A nanobody against a DUF4365 domain-containing protein

Target, a DUF4365 domain-containing protein from Hyphomicrobiales (possibly a single domain of it): MLTNSCNWDGLDKLRVGRFGEYFAKMAFTRAGYDVYSPEVDDRAIDFVIRTCGAEMRYLEIQVKTVRLARSSYVFMRKKHFPISPDRYLALVTLKQGEEPELYLIPLTVWADPAAPFVSRDYEGKKSDPEYGLTASAKNLNQLGTYRFTERFELAD

Starting nanobody: QVQLVESGGGLVQAGDSLRLSCAASGRTFGNGAMGWFRQALGKEREFVAVIFLLLEIIYYTDSVKGRFTISRDNAKNTVYLQMNSLKPEDTAVYYCARGDSTSRKYFASPGRYDYWGQGTQVTVSS

Here is the predicted structure of the unmutated complex.
């Protein structure tokens, strides 16, 4: 493996997005979840996970991938990904030279949003309503609660 | 550092209910796993229930399904175990446990958990 295998600035935007989807799927698989990819691309859902706890649940995941050196606003269109207890944002963050990190954020946080989460309806404007988050190092420090870490998945 | 303090134990009669609380302090409540184990006199510590906090996924040991309910209150950093229809076989010291990993593997193994409370006694008389 090359010494600087975490060269995120060397990928174009489409490959960054694709990498984030693969990374999130691998993280859930390693954590013991079943992962299902939809064949239809009309719903904003990147994959579904099945959980088999006390209740069987199917959770709908939208992935957003950001490079932190390029502070980014991420958003989900309300009409395509409305609030549900079964819907989650998987935020993959890439910092140049570092391994990826994953945050798993329930869409229900946007039901009564507080910083850093925003809900925008754009009343009287052309833009579609959205749920949003500015992905910056400062904001991510506030989101430790949602951190999904693979580093603790070894059998202990 | 995470500190866990159980409360709500006591002496009750068979058929009664109790609610145990586990207050977490010192940091992180919102991810990882919070669980309950119990240890009867002369026995090994056994798994009772767990909630995985990010996805709110819950597991129970078979002997408590339908009688016990694990839940949480994020505002209070507290996990509860509602114990209904108690039986003498439920008599044990109940321990709250926390694991930092988000993996659901090995959720019934005590070794999977990083932090433990001091325990609270539950005694169910005939």
């Amino acid at each position: 493996m090359l010494t600087n295998s975490c060269n995120w600035d060397g990928l174009d935007k489409l490959r960054v997005g694709r990498f984030g989807e693969y990374f999130a799927k691998m993280a859930f698989t390693r954590a013991g979840y079943d992962v299902y990819s939809p064949e239809v691309d009309d719903r904003a859902i990147d994959f579904v996970i099945r959980t088999c706890g006390a209740e069987m649940r199917y959770l709908e995941i939208q992935v957003k991938t950001v490079r932190l050196a390029r502070s980014s606003y991420v958003f989900m269109r309300k009409k395509h990904f409305p609030i549900s207890p079964d819907r989650y944002l998987a935020l993959v963050t890439l910092k140049q030279g570092e391994e990826p990190e994953l945050y798993l954020i329930p869409l229900t946080v946007w039901a009564d949003p507080a910083a850093p989460f925003v809900s925008r309806d754009y009343e009287g404007k052309k833009s579609d309503p959205e749920y949003g988050l500015t992905a910056s190092a400062k904001n991510l420090n506030q989101l430790g609660t949602y951190r999904f870490t693979e580093r603790f998945e070894l059998a202990d | 550092q995470v500190q866990l303090v159980e409360s709500g134990g006591g002496l009750v009669q068979a058929g009664d209910s109790l609610r145990l609380s586990c207050a977490a302090s010192g940091r992180t409540f919102g991810n990882g796993a919070m669980g309950w184990f119990r240890q009867a006199l002369g026995k090994e510590r056994e798994f009772v229930a767990v909630i995985f906090l990010l996805l709110e996924i819950i597991y129970y040991t078979d002997s408590v399904k339908g009688r016990f309910t694990i839940s949480r209150d994020n505002a209070k950093n507290t996990v509860y175990l509602q114990m209904n229809s108690l039986k003498p076989e439920d008599t044990a010291v109940y321990y709250c446990a926390r694991g930092d990993s988000t993996s659901r593997k090995y959720f019934a193994s005590p070794g999977r958990y990083d932090y433990w409370g001091q325990g609270t006694q539950v005694t169910v008389s005939s």

The site includes a largely hydrophobic patch formed by target Tyr33, Leu59, Tyr88, Leu104, Tyr146 and Phe148. In the starting model, Leu54 and Leu55 of the binder's CDR2 cover this patch, while binder Ile57 to Tyr60 run alongside target Thr51 to Ala54. CDR1 meets the target around Thr145, and CDR3 reaches target Ala31 to Tyr33 and the C-terminal loop.

Residues are numbered sequentially along each chain, with no antibody numbering scheme. All structures and binding effects here are computed predictions, and none was measured.

1. Predicted binding, given L55P/R104K, drops sharply, and the starting design stays. Binder Leu55 had rested against target Tyr33, Leu59, Tyr88 and Leu104, with a backbone hydrogen bond to target Arg57, while binder Arg104 bonded to the target backbone at Ala31 and Gly32. The variant cannot be placed reliably. Proline lacks both leucine's reach and a backbone NH, although the lysine may share the blame.

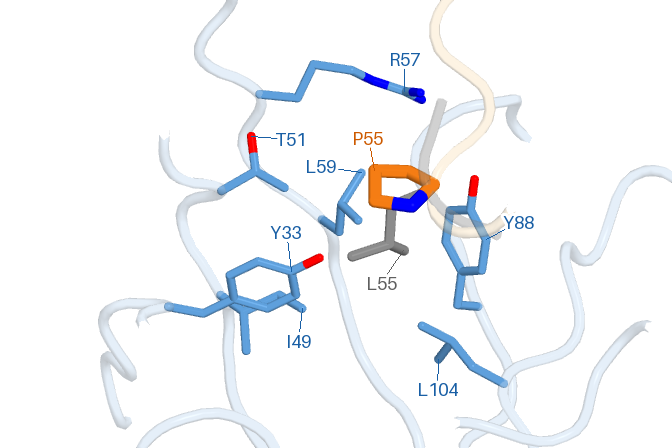
L55P near target Tyr33, Leu59 and Tyr88, with the old side chain gray, the new one orange and target residues blue. Throughout, dashed lines are the polar contacts of just the one model drawn; some don't hold up in repeat predictions, and the text doesn't count them.

2. Engineered into the starting design, N31D/Y106D greatly loosens modelled binding and is dropped. Binder Asn31 had hydrogen-bonded to the backbone of target Gly144 and Arg147, and binder Tyr106 lay against target Ala155. No dependable pose remains. Aspartate cannot donate hydrogen bonds as asparagine does, which may account for part of the loss.

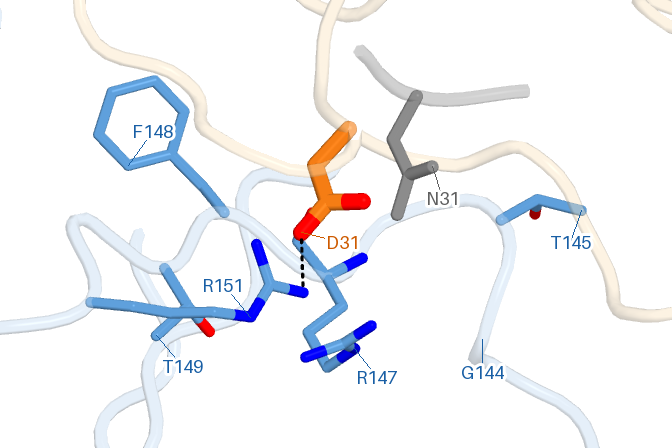
N31D beside target Gly144, Thr145 and Arg147.

3. L55Y/I58V is predicted to make a much worse binder and is set aside. The model no longer settles on a pose. Tyrosine may be too large for the space binder Leu55 occupies. Valine could in principle keep the backbone bond between binder Ile58 and target Ala54, but its own effect is not isolated.

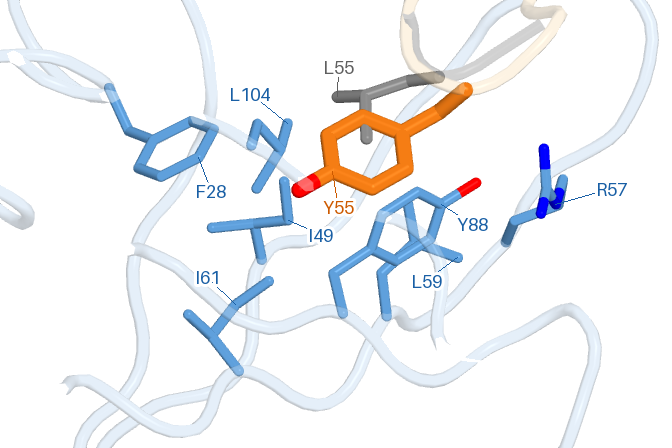
L55Y laid onto the earlier pose, among target Phe28, Ile49, Leu59 and Tyr88.

4. The computed affinity of N31F/K105N, set against the starting design, comes out far behind, and neither edit is kept. Phenylalanine removes the amide through which binder Asn31 bonds to the target backbone, whereas binder Lys105 only grazed target Arg30 to Gly32. That makes the first edit the likelier cause, though there is no reliable pose to confirm it.

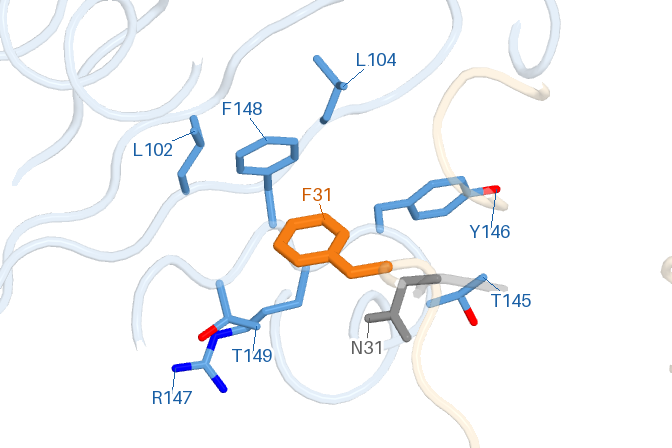
N31F laid onto the earlier pose, near target Thr145, Tyr146 and Arg147.

5. In the S101N/R104Y variant, predicted recognition of the target is poorer, so the starting design stands. Binder Asn101 loses serine's contact with target Phe152. Binder Tyr104 still touches target Gly32 but gives up arginine's hydrogen bonds and its contact with target Tyr33. A new bond from binder Tyr59 to the backbone of target Cys52 apparently does not compensate.

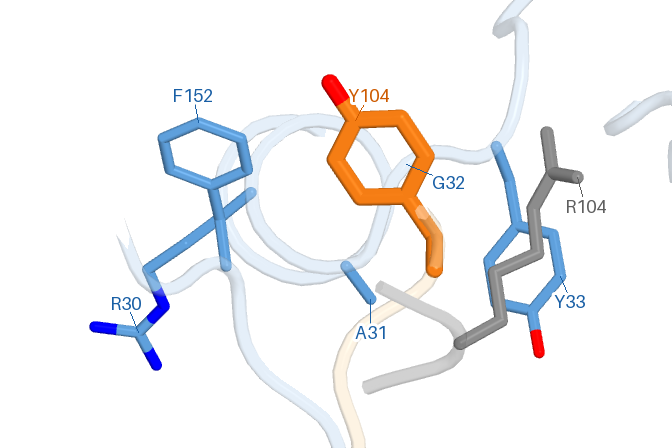
R104Y beside target Ala31, Gly32 and Tyr33.

6. With I57Y/G111S, modelled binding falls steeply, and the pair is discarded. Binder Ile57 had fitted against target Tyr33 and Thr51, while binder Gly111 scarcely reached target Asp156. The variant has no trustworthy pose, so crowding by the larger ring at binder position 57 is only a plausible explanation.

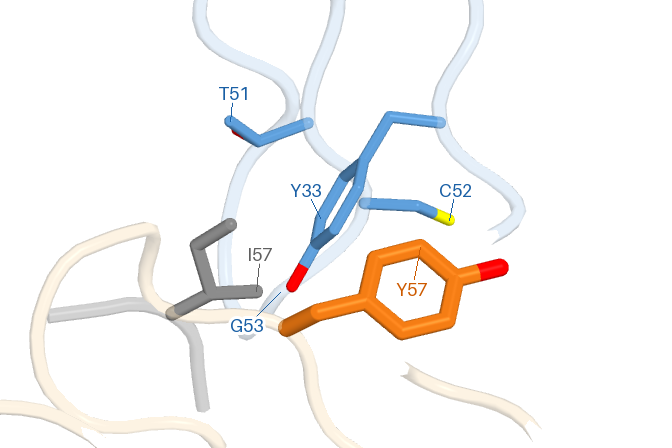
I57Y near target Tyr33, Thr51 and Cys52.

7. Introducing L54S/G111V roughly preserves predicted binding, which is not enough to replace the starting design. Binder Ser54 keeps leucine's contact with target Phe148, loses target Leu104 and Tyr146, and hydrogen-bonds to target Glu150. Binder Val111 makes no lasting contact. The pose shifts: binder Arg104 gains a salt bridge to target Glu150, while binder Asn31 and Thr102 lose bonds to the target backbone. The gains may offset the losses.

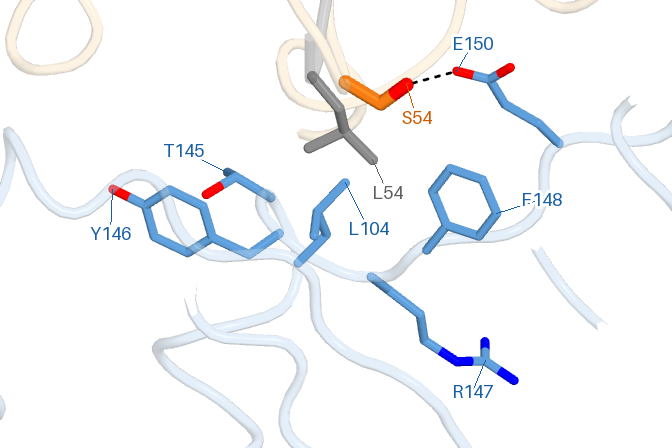
L54S with target Leu104, Tyr146, Phe148 and Glu150.

8. T102V is expected to make a better binder, and the variant becomes the best design so far. Binder Thr102 had touched target Phe148 and bonded to the backbone of target Thr149. Valine, with a methyl in place of the hydroxyl, has no steady contact of its own to explain the gain. The benefit may come from a shifted pose, in which binder Arg104 rearranges its hydrogen bonds, adding one to target Tyr33, and forms a salt bridge with target Glu150.

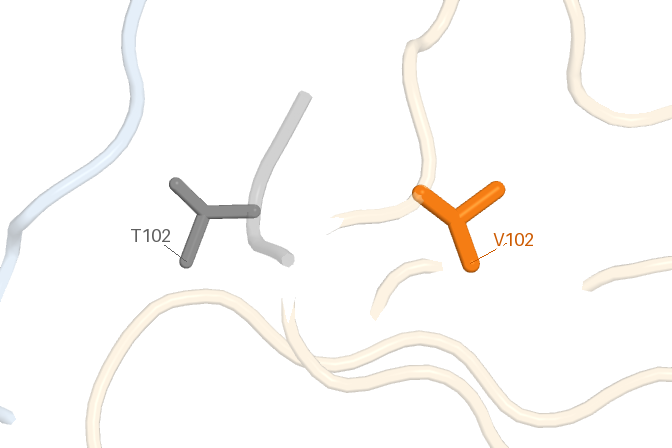
T102V with the old binder laid onto the new pose and no target residue close enough to draw.

9. Against the best design so far, the predicted affinity of L54F/S103N comes out far behind, and the edits are dropped. Binder Leu54 had nestled against target Leu104, Tyr146 and Phe148, and binder Ser103 against target Glu153. No convincing pose emerges. Since phenylalanine is also hydrophobic, any harm it does probably reflects size or shape.

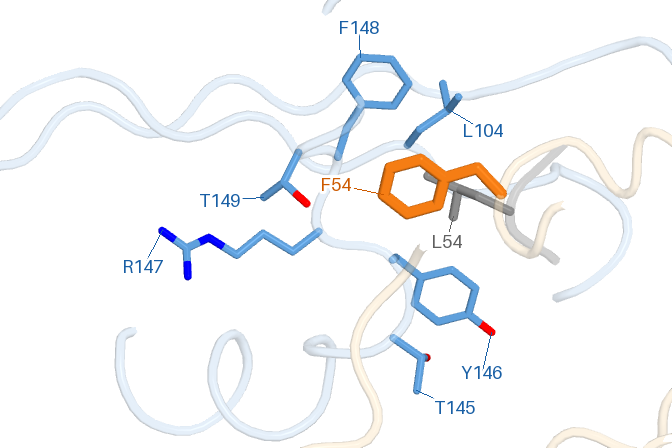
L54F among target Leu104, Tyr146 and Phe148.

10. In the I57V/R104I variant, modelled recognition is better, and both edits join T102V. Binder Val57 keeps its contact with target Thr51 but lets go of target Tyr33. Binder Ile104 gives up arginine's hydrogen bonds and salt bridge and lies against target Gly32 and Tyr33, suggesting that nonpolar contact can serve here. Binder Phe52, Asp100 and Lys105 also gain contacts, and neither edit can be credited alone.

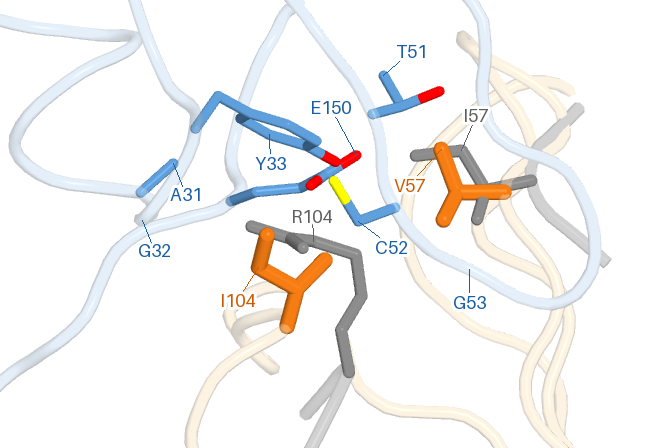
R104I and I57V with target Gly32, Tyr33, Thr51 and Glu150.

11. Computed binding, given G30T/Y106V, stays about level, and the edits are not carried forward. Binder Thr30 hydrogen-bonds to target Thr145, as the glycine backbone did, and also leans on it, but binder Thr28 and Asn31 lose contacts nearby. Binder Val106 touches target Phe152 just as tyrosine did, so the ring appears dispensable.

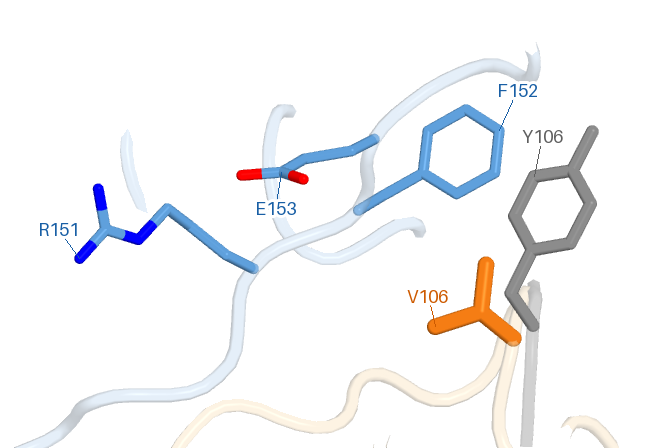
Y106V beside target Arg151, Phe152 and Glu153.

12. Built into the best design so far, I58H/Y59S markedly loosens predicted binding and is rejected. Binder His58 pairs its backbone with target Glu55, whereas isoleucine paired with target Ala54. Binder Ser59 touches that alanine instead of target Cys52 and Gly53, and binder Tyr60 loses its contact with it. The segment seems to slip along the target loop, at a cost that a new salt bridge from binder Arg112 to target Asp156 does not repay.

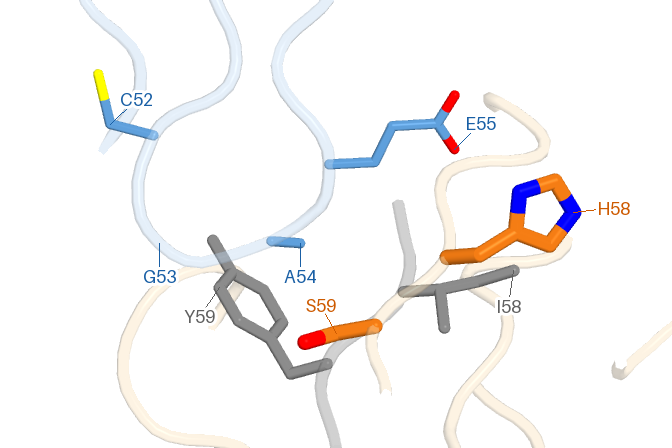
I58H and Y59S along target Cys52, Gly53, Ala54 and Glu55.

13. L55Q/I58E is predicted to make a far weaker binder and is not kept. The complex cannot be modelled with confidence. Glutamine would bring a polar amide into the hydrophobic patch covered by binder Leu55, and glutamate would put a charge where binder Ile58 met target Ala54. Either could be costly to strip of water.

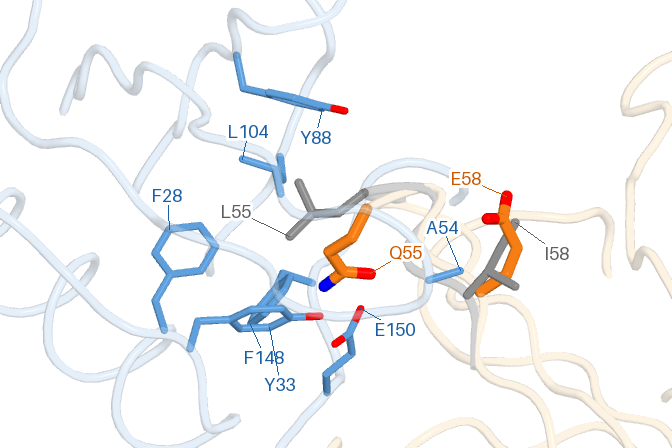
L55Q and I58E laid onto the earlier pose, with target Tyr33, Ala54, Tyr88 and Leu104.

14. The modelled affinity of D100R/Y106G comes out ahead, making this the best design so far. Binder Arg100 loses the backbone bond to target Thr149 and only brushes target Phe152 and Glu153, while binder Gly106 gives up tyrosine's contact with that phenylalanine. The gain may be indirect: binder Val57 reaches target Tyr33, binder Ser101 bonds to target Glu150, and binder Val102 settles on target Phe148. Replacing a negative charge with a positive one may also suit this acidic loop.

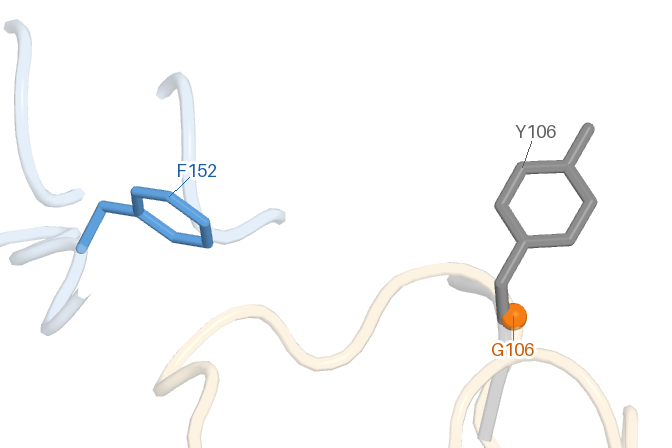
Y106G beside target Phe152.

15. Given L55Y/S101V, predicted binding drops heavily, and the best design so far is unchanged. No reliable pose is found. Tyrosine again replaces binder Leu55 in the hydrophobic patch, and valine removes the hydroxyl with which binder Ser101 bonds to target Glu150. Both changes could contribute.

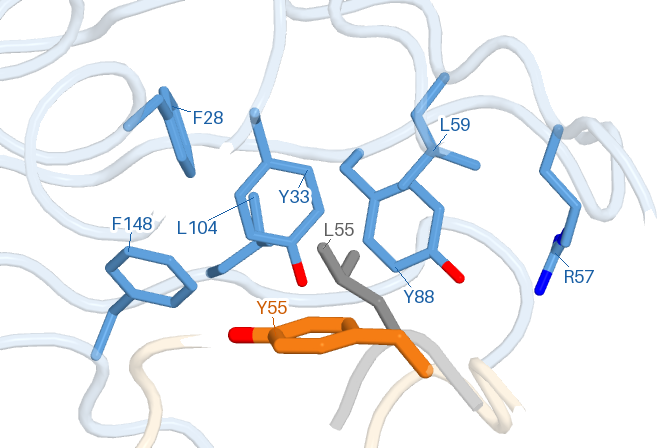
L55Y among target Tyr33, Leu59, Tyr88 and Leu104.

16. Adding V57P/V102A loosens computed binding, so both valines stay. Binder Pro57 touches target Tyr33 but no longer target Thr51. Binder Ala102 still meets target Phe148 but loses the backbone bond to target Glu150. These losses seem to outweigh a new contact between binder Leu55 and target Phe28.

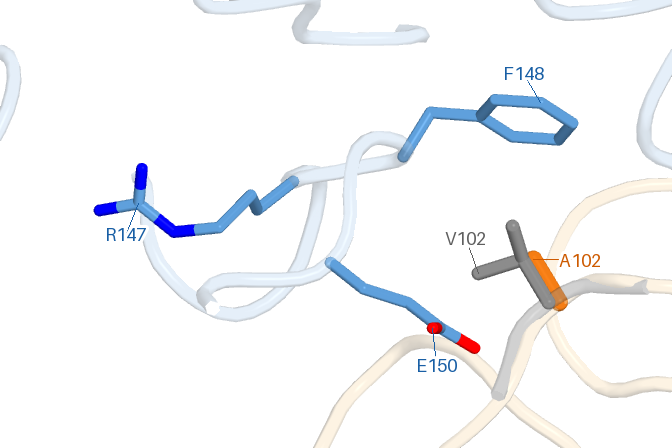
V102A near target Arg147, Phe148 and Glu150.

17. L55Y/V102R is expected to make a much poorer binder and is discarded. Binder Tyr55 keeps leucine's contacts and adds target Phe148, while binder Arg102 keeps valine's and adds a bond to the backbone of target Arg147. However, binder Leu54 loses target Phe148, binder Asn31 trades target Arg147 for Thr145, and binder Val57 loses target Tyr33. The larger side chains may be displacing their neighbours.

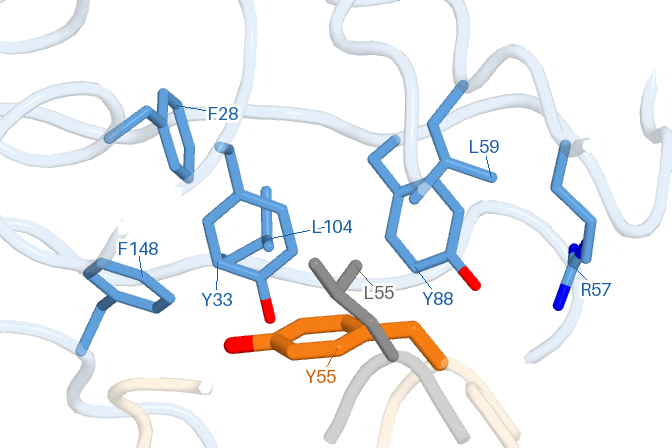
L55Y with target Tyr33, Tyr88, Leu104 and Phe148.

18. In the F29L/L54Y variant, predicted recognition is far poorer, and neither edit is kept. Binder position 29 loses only a faint contact with target Thr145. Binder Tyr54 retains target Leu104 and Tyr146, bonds to that leucine's backbone and reaches target Tyr88 and Pro106, but leaves target Phe148. Binder Ser101 also loses its bond to target Glu150. The ring may not fit where leucine sat.

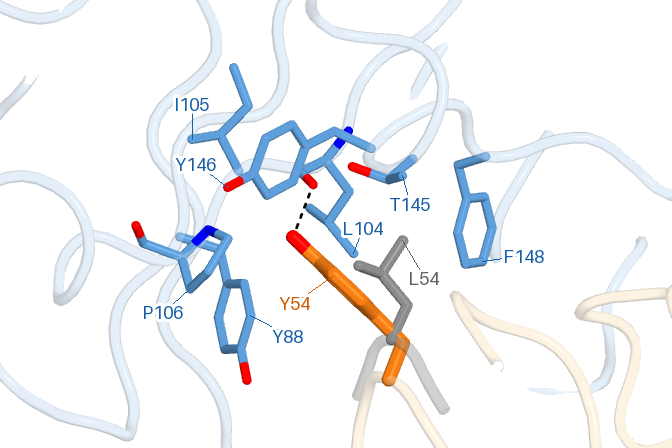
L54Y among target Tyr88, Leu104, Pro106, Tyr146 and Phe148.

The best design overall comes from step 14 and carries I57V/D100R/T102V/R104I/Y106G. Its interface is modelled with confidence, and its predicted binding is far better than that of the starting nanobody.

Final nanobody: QVQLVESGGGLVQAGDSLRLSCAASGRTFGNGAMGWFRQALGKEREFVAVIFLLLEVIYYTDSVKGRFTISRDNAKNTVYLQMNSLKPEDTAVYYCARGRSVSIKGFASPGRYDYWGQGTQVTVSS

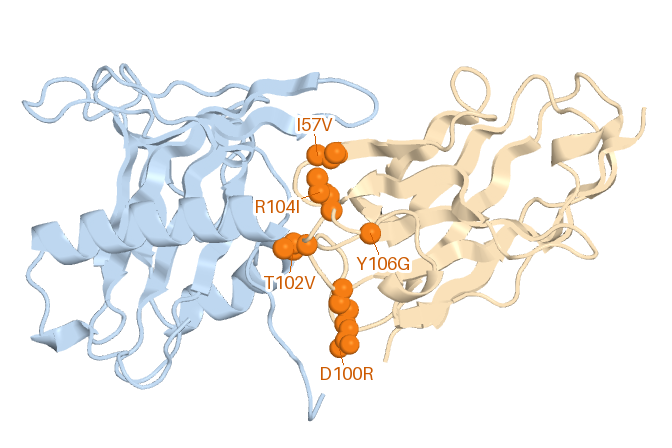
The whole final complex, with the target pale blue, the binder pale orange and side chains that differ from the start as orange spheres.

The predictions favor medium-sized aliphatic side chains on this target's hydrophobic patch. Binder Leu55 covers target Tyr33, Leu59, Tyr88 and Leu104, binder Leu54 extends the contact to target Tyr146 and Phe148, and binder Val57 meets target Tyr33 and Thr51. They also favor keeping the flanking contacts: the amide of binder Asn31 bonded to the backbone of target Gly144 and Arg147, and binder Ile58 to Tyr60 aligned with target Gly53 and Ala54.

In CDR3, the favored arrangement puts nonpolar binder Val102 on target Phe148 and binder Ile104 on target Gly32 and Tyr33. The hydroxyl of binder Ser101 and the adjacent backbone bond to target Glu150. Binder position 100 accepts arginine, and position 106 needs no large side chain.

The predictions disfavor aromatic rings at binder positions 54, 55 and 57, proline at 55 or 57, glutamine at 55, and replacement of binder Asn31, Ile58 or Tyr59. Only T102V was tried alone, so the other preferences are inferred from paired edits. The most consistent is to keep binder Leu55, since every variant that replaces it is predicted to bind far worse.